The surface this antibody Fv covers, on a DNA-binding protein from Chloroflexota, is mostly helical and rich in glutamate. A short loop links two helical stretches, and a pair of methionines adds some nonpolar area. Every structure here is computed, as is every gain, loss or tie.

Target: MARKTKLMVRVEEQHQRPLEKLLPEMVNEMGLSATADELGLSKATLGYWLLKLGINVRRVALAPGETLEVKRIS

Starting design: VH: EVQLLESGGGLVQPGGSLRLSCAASGITDFRKLYLYWVRQAPGKGLEWIGSIGPGRLSFTYYADSAKGRFTISRDNSKNTLYLQMNSLRAEDTAVYYCARIKVTAEGTEYLWGQGTLVTVSS VL: DIQMTQSPSSLSASVGDRVTITCQASESIYKNFLAWYQQKPGKAPKLLIYRADILQSGVPSRFSGSGSGTDFTLTISSLQPEDFATYYCQQIIDRDTGRWTFGGGTKVEIK

Folding the sequences together gives this model.
């Protein structure tokens, strides 16, 4: 449904991954601010892309040794 | 002039090690490029070996044939890509190419080096 | 991993012939990010076509690419003597990994 802009597609080609896979991986590894910086985006633009693509960023506190299983949909 | 130049190839015995270099010249923003190693055994097709991404992530990806034996790294201060090859086997004999893709609003640029020959023989 | 199957593995044709080479992917190629290369003996591959159908600057217009999804075609509209080479397809965006995958190649010999 969501139509990707020319900039979005250019980032996909540069990173050789669809944004739906790239963005969660980057945000999980390095956080929102660092991801925006790495992609050359404002945080607002990154936030808009996440919303447009239906990517949900949630903060969860885990006890030592606990894990969270992430299930990716589409 | 934008160029990639591989070096470090040569003759090595099975079980040995070799480090290949890929020096980039005429390239701005080397640190922002995806870089690739591709090899071609004599008389055979092209085989992707692995890739290294830009920036602080610098994700590396390896073909199954390279996993555990080869390591890709980069030195952005020297505009140089490396391939460390360990536990070499006869089937690693090939010409090794480095490559990069640069994507702009005007299109996509592909650049390949000339290749360097690695011969693994007892 | 995506598997790329090229057909034929080799062919012979006369100067002036229309030559068609096919490349089939085991799953749909993301947004047609598929490339075609020409390689002559002792040389690095030369990019002909990217994004399935965009001709690289400096490549003769007799080369064209078409296709989508899993099936892609490189066409040489009128084969020239300098087109003796091996041709490879390549996908550049794996949906799950950053892997490149090449087809097995098609050797074109001019009679």
């Amino acid at each position: 449904m969501a139509r990707k802009t020319k900039l979005m597609v250019r980032v996909e080609e540069q990173h050789q991954r669809p944004l739906e896979k790239l963005l969660p991986e980057m945000v999980n590894e390095m956080g929102l601010s660092a991801t925006a910086d790495e992609l050359g985006l404002s945080k607002a633009t990154l936030g808009y892309w996440l919303l447009k693509l239906g990517i949900n960023v949630r903060r969860v506190a885990l006890a030592p040794g606990e894990t969270l299983e992430v299930k990716r949909i589409s | 002039e934008v160029q990639l130049l591989e070096s470090g190839g040569g003759l090595v015995q099975p079980g040995g090690s070799l480090r290949l270099s890929c020096a980039a010249s005429g390239i701005t923003d080397f640190r922002k490029l995806y870089l690739y190693w591709v090899r071609q055994a004599p008389g055979k097709g092209l085989e992707w070996i692995g890739s290294i991404g830009p920036g602080r992530l610098s994700f590396t990806y390896y073909a199954d044939s390279a996993k555990g034996r080869f390591t890709i790294s980069r030195d952005n201060s020297k505009n140089t890509l490396y391939l460390q090859m360990n536990s070499l086997r006869a089937e690693d004999t090939a010409v090794y190419y480095c490559a990069r893709i640069k994507v702009t609003a005007e299109g996509t640029e592909y650049l390949w080096g000339q290749g360097t020959l690695v011969t693994v023989s007892s | 991993d995506i598997q790329m199957t090229q057909s034929p593995s080799s062919l012979s044709a006369s100067v002036g012939d229309r030559v068609t080479i096919t490349c089939q992917a085991s799953e749909s190629i993301y947004k047609n990010f598929l490339a075609w290369y020409q390689q002559k003996p002792g040389k690095a591959p030369k990019l002909l076509i990217y994004r399935a159908d965009i001709l690289q600057s400096g490549v003769p217009s007799r080369f064209s690419g078409s296709g989508s999804g899993t099936d892609f075609t490189l066409t040489i509209s009128s084969l020239q003597p300098e087109d003796f080479a091996t041709y490879y397809c390549q996908q550049i965006i794996d949906r799950d990994t950053g892997r490149w995958t090449f087809g097995g190649g098609t050797k074109v010999e001019i009679k």

Numbering runs sequentially along each chain. Binder residues are marked heavy or light, and all others are the target's.

## Variant 1: heavy CDR2 and light CDR3

According to the model, heavy F59W + light I92T + light D94N likely enhances binding greatly. The starting design could not be placed reliably; this one can. Heavy Trp59 lies against Glu25 and Met26, while light Thr92 and light Asn94 only graze Gln16 and Pro18, respectively. A broad indole plausibly suits the methionine, though the three mutations are not separated. This becomes the current lead.

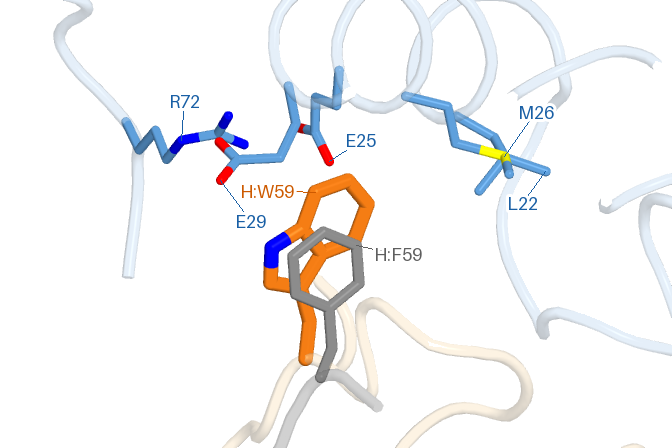
Heavy F59W near Glu25, Met26 and Glu29, with the old side chain gray, the new one orange and target residues blue. In every panel, a dashed line is a polar contact in that particular model; the text goes by what most predictions agree on, which may be fewer bonds.

## Variant 2: heavy CDR2 and CDR3

The binder bearing heavy P54T + T104Y is predicted to fall far short of the current lead. Heavy Pro54 rested on His15 and heavy Thr104 skimmed Arg10, but now the docking is uncertain. Losing proline's rigidity may matter, as may the added bulk.

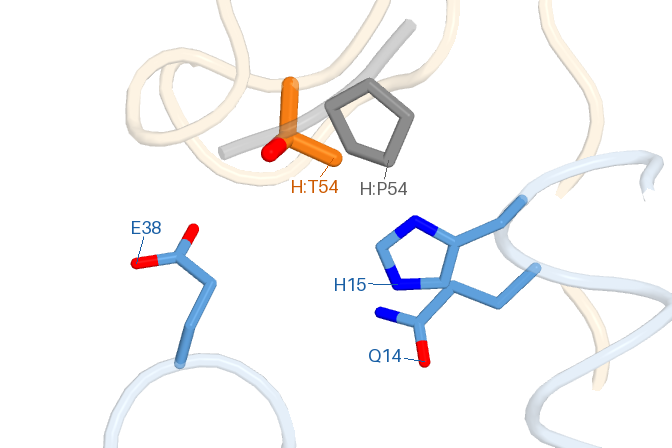
Heavy P54T, overlaid on the earlier pose, near Gln14, His15 and Glu38.

## Variant 3: heavy CDR3, light CDR2 and CDR3

Next to the current lead, heavy V103E + light R51Y + light T97Q is expected to bind far worse. No reliable pose emerges. Heavy Val103 sat against Arg10, Glu13 and Gln14, light Arg51 brushed Val9 and Glu13, and light Thr97 had no lasting contact. I suspect electrostatics, since Glu13 would gain an acidic neighbor and lose a basic one.

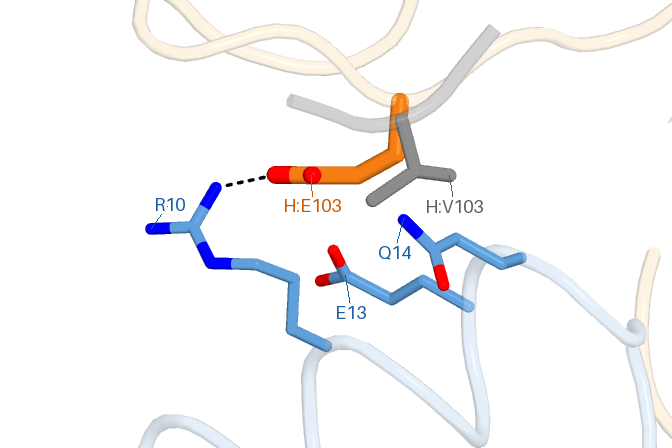
Heavy V103E beside Arg10, Glu13 and Gln14.

## Variant 4: light CDR1

The model suggests that light F33Y improves binding. The ring still lies on Glu13, and the tyrosine now hydrogen-bonds to Glu12, so the added hydroxyl probably explains the gain. Light Tyr30 also trades packing on Glu12 for a hydrogen bond to Glu20, and light Arg51 settles against Val9. This is the new lead.

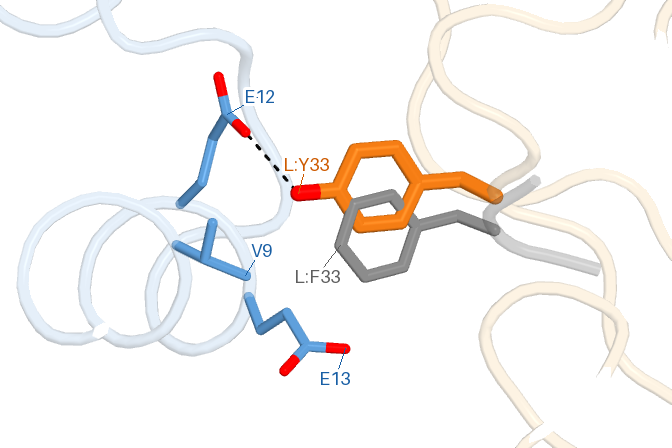
Light F33Y beside Val9, Glu12 and Glu13.

## Variant 5: two positions in light CDR1

The binder with light Y30L + Y33R underperforms the current lead badly in the prediction. Light Tyr30 hydrogen-bonded to Lys4, Glu12 and Glu20 and covered Pro18, while light Tyr33 held Glu12 and Glu13. Without them the model cannot place the binder. Leucine has no hydrogen-bonding side chain, and arginine's charge apparently does not make up for losing both rings.

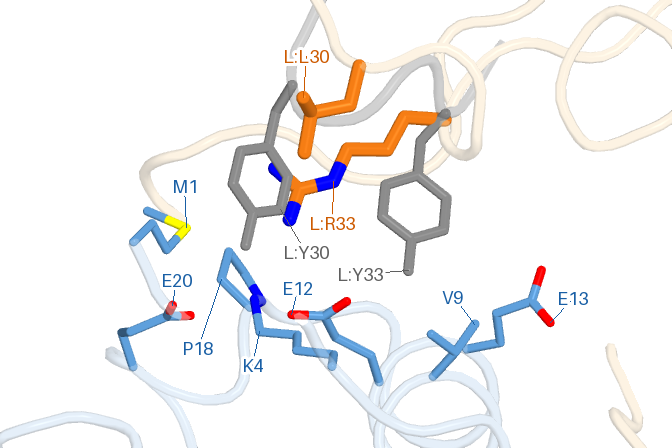
Light Y30L + Y33R, overlaid on the earlier pose, near Lys4, Glu12, Glu13, Pro18 and Glu20.

## Variant 6: heavy CDR2

Against the current lead, heavy S58G is computed to bind far worse. Neither residue touches the target consistently. Light Ile93 gains Glu13 and light Arg51 loses Val9, which hardly explains so large a drop. Glycine may loosen the loop between heavy Leu57 and heavy Trp59.

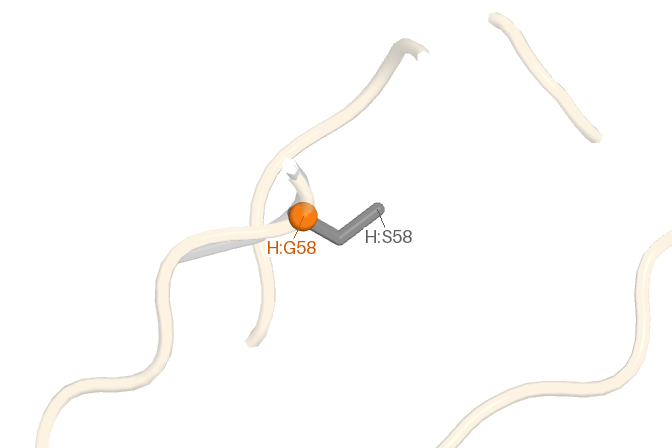
Heavy S58G, with no target residue near enough to draw.

## Variant 7: three positions in heavy CDR3

By the model's estimate, heavy V103W + T104Y + A105Q weakens binding sharply. The tryptophan hydrogen-bonds to Glu13 and reaches Gln16 but gives up valine's contacts with Arg10 and Gln14, and the other two positions leave Arg10. Light Tyr33 switches its hydrogen bond from Glu12 to Glu13, and light Tyr30 loses Glu20. The bulkier loop seems to disturb the light chain's fit.

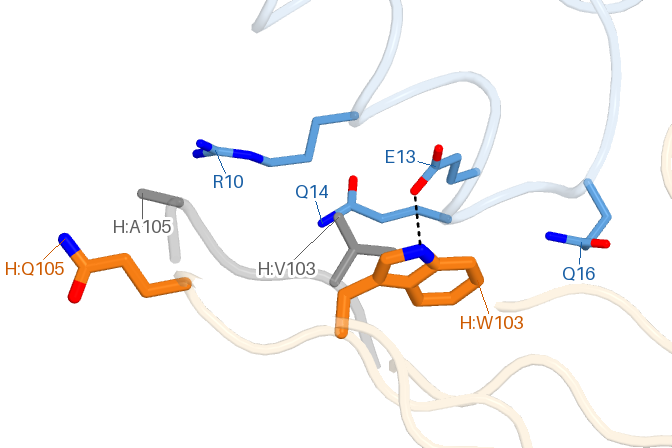
Heavy V103W + A105Q near Arg10, Glu13, Gln14 and Gln16.

## Variant 8: both CDR3 loops

The binder carrying heavy A105P + light R95M is predicted to perform about like the current lead, which stays. Proline skims Arg10 as alanine did. Methionine lies against Pro18 and Lys21, which arginine only brushed, and adds a backbone hydrogen bond to Lys21. Light Lys31 also pairs with Glu12, yet these extra contacts bring no clear benefit.

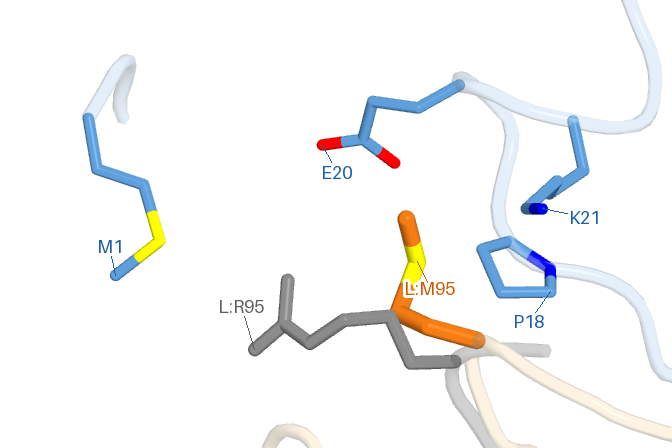
Light R95M near Pro18, Glu20 and Lys21.

## Variant 9: heavy CDR1

Compared with the current lead, heavy F30Y is expected to bind about equally well, and it is not kept. Neither ring makes lasting contact, so unlike in light F33Y, the hydroxyl finds no partner on the target.

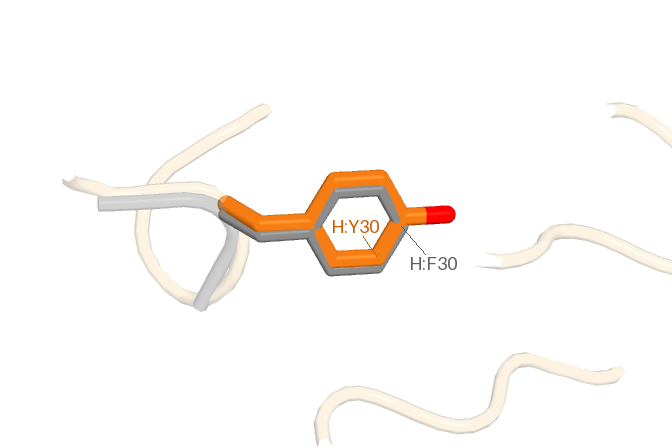
Heavy F30Y, with no target residue within drawing range.

## Variant 10: light CDR3

The model indicates that light I93Y greatly diminishes binding. Isoleucine nestled among Glu12, Gln16, Arg17 and Pro18, whereas tyrosine leaves the complex without a dependable pose. The site is probably too tight for a long, flat ring.

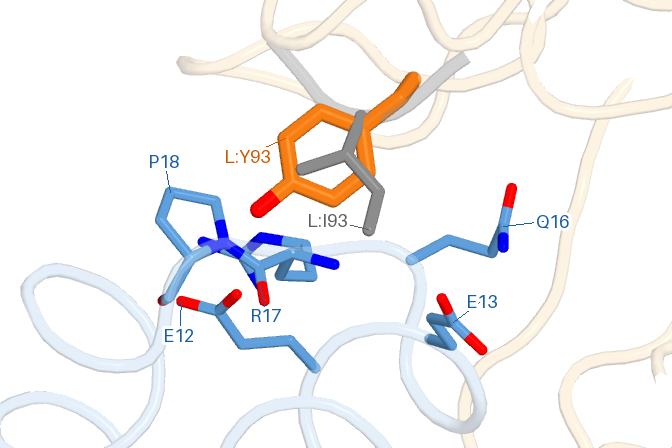
Light I93Y among Glu12, Gln16, Arg17 and Pro18.

## Variant 11: heavy CDR2 and CDR3

The binder bearing heavy L57R + T104L is predicted to trail the current lead. Heavy Leu57 covered Met26, Glu29 and Met30; arginine forms a salt bridge with Glu29 but abandons Met26. Heavy Arg56 also loses Met30, and heavy Leu104 stays off the target. An exposed ion pair may be poor compensation for uncovering methionines.

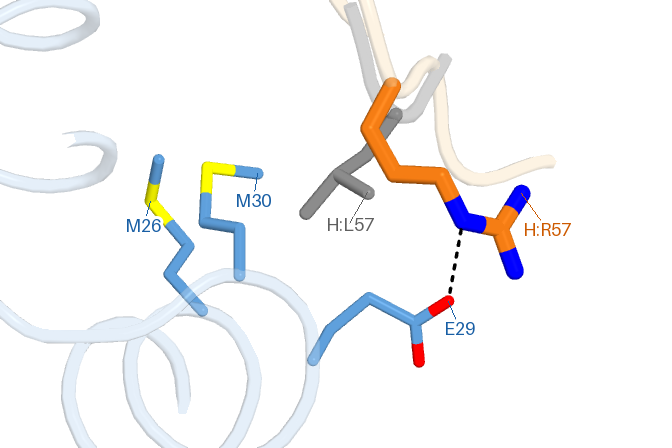
Heavy L57R beside Met26, Glu29 and Met30.

## Variant 12: two positions in heavy CDR3

Beside the current lead, heavy A105R + T108I binds worse in the model. Arginine puts a positive charge near Arg10, which alanine merely grazed. Isoleucine touches Glu13 but lacks threonine's hydrogen bond to it, and light Tyr30 loses Glu20. Either mutation could be responsible.

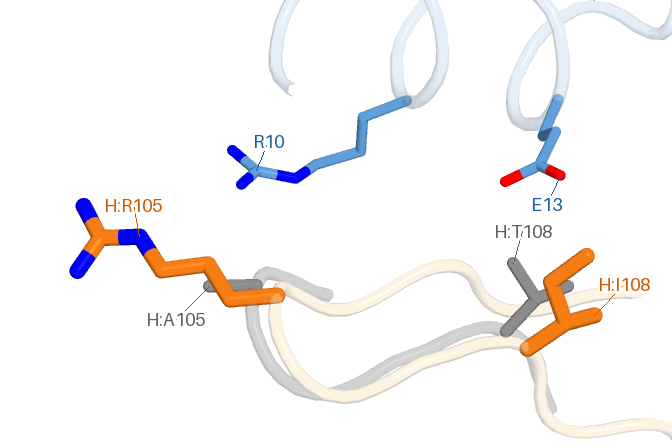
Heavy A105R + T108I near Arg10 and Glu13.

## Variant 13: light CDR2 and CDR3

On the model's reading, light R51V + D96E likely reduces binding. Arginine lay across Val9 and Glu13, whereas valine only just reaches Glu13. Light Glu96 forms a salt bridge with Lys21, which aspartate only brushed, and heavy Lys32 gains a backbone hydrogen bond to Gln14. Losing arginine's reach and charge, along with the bond from light Tyr30 to Glu20, may outweigh those gains.

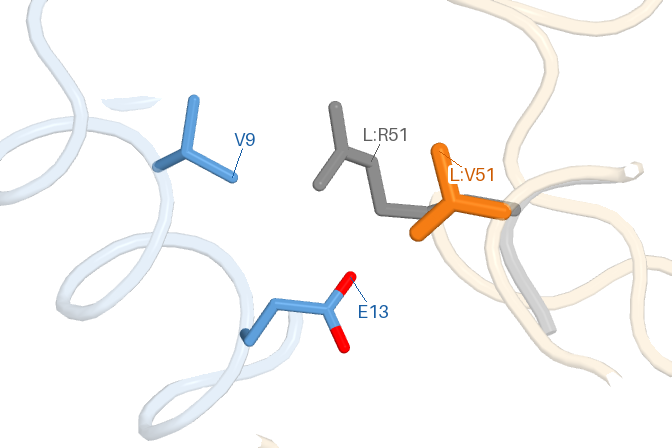
Light R51V near Val9 and Glu13.

## Variant 14: tip and base of heavy CDR3

The binder with heavy A105S + Y110P is computed to lag far behind the current lead. Its placement becomes uncertain, although heavy Ala105 only skimmed Arg10 and heavy Tyr110 had no lasting contact. Contacts do not explain this; proline may distort the base of the loop.

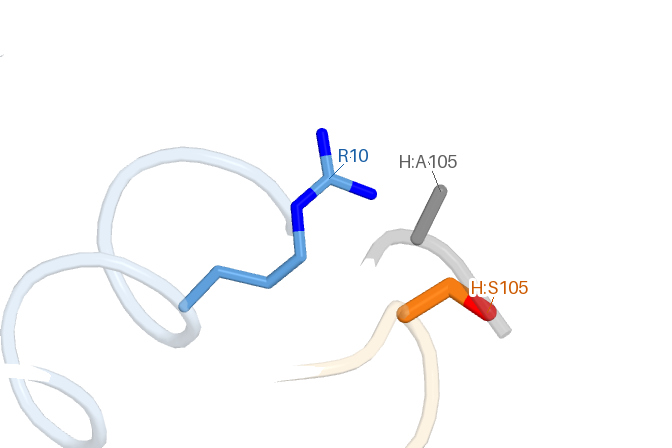
Heavy A105S, overlaid on the earlier pose, near Arg10.

## Variant 15: light CDR1 and CDR3

Relative to the current lead, light K31S + W100H is predicted to bind better. Light Lys31 pressed against the similarly charged Lys4, and serine withdraws from that contact. Histidine lies on Gln16 as tryptophan did. Light Asp96 gains a salt bridge with Lys21, and light Tyr30 packs against Glu12 again. Relief of repulsion is a plausible cause, though neither mutation is tested alone. Both are kept.

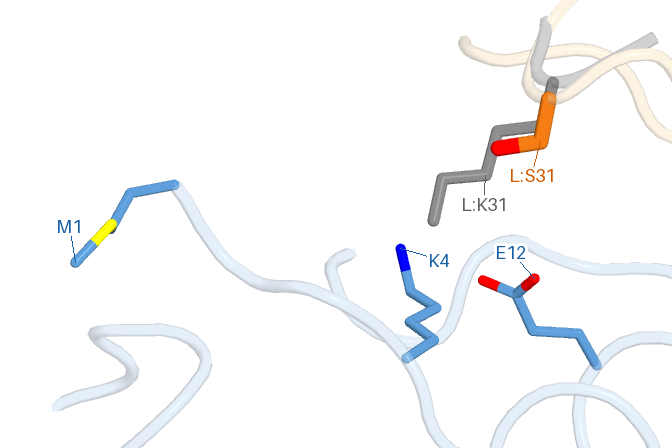
Light K31S near Met1, Lys4 and Glu12.

## What this target wants

Variant 15 is the best overall, with a confidently modelled interface and far better predicted binding than the start. It carries heavy F59W and light K31S + F33Y + I92T + D94N + W100H.

Final design: VH: EVQLLESGGGLVQPGGSLRLSCAASGITDFRKLYLYWVRQAPGKGLEWIGSIGPGRLSWTYYADSAKGRFTISRDNSKNTLYLQMNSLRAEDTAVYYCARIKVTAEGTEYLWGQGTLVTVSS VL: DIQMTQSPSSLSASVGDRVTITCQASESIYSNYLAWYQQKPGKAPKLLIYRADILQSGVPSRFSGSGSGTDFTLTISSLQPEDFATYYCQQTINRDTGRHTFGGGTKVEIK

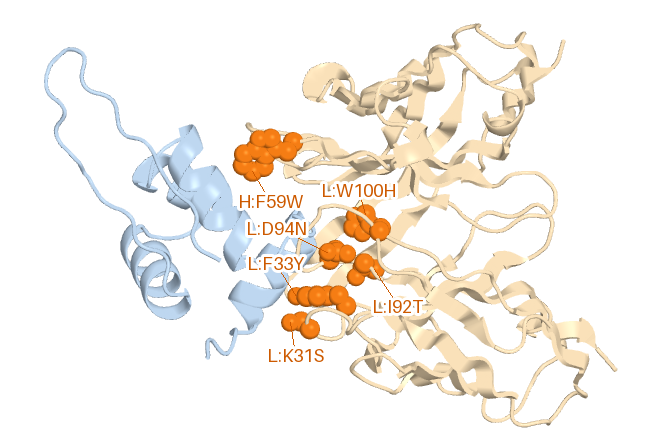
The final complex, with the target pale blue, the binder pale orange and side chains changed from the start as orange spheres.

The predictions favor hydroxyls facing the glutamates: tyrosines at light 30 and 33 around Glu12, and heavy Thr108 at Glu13, with light Arg51 alongside. They favor compact nonpolar residues at light Ile93 against the Gln16 to Pro18 loop, heavy Val103 by Glu13 and Gln14, and heavy Pro54 on His15. Heavy Leu57 and Trp59 supply nonpolar cover for the methionine patch. Salt bridges complete the modelled interface, from heavy Arg31 and Arg56 to Glu38 and from light Asp96 to Lys21.

They argue against a large ring at light 93 and glycine at heavy 58. Less firmly, since these changes came in combinations, they also discourage bulk at heavy 103 to 105, proline at heavy 110, positive charge beside Lys4 or Arg10, and giving up existing packing for a new salt bridge.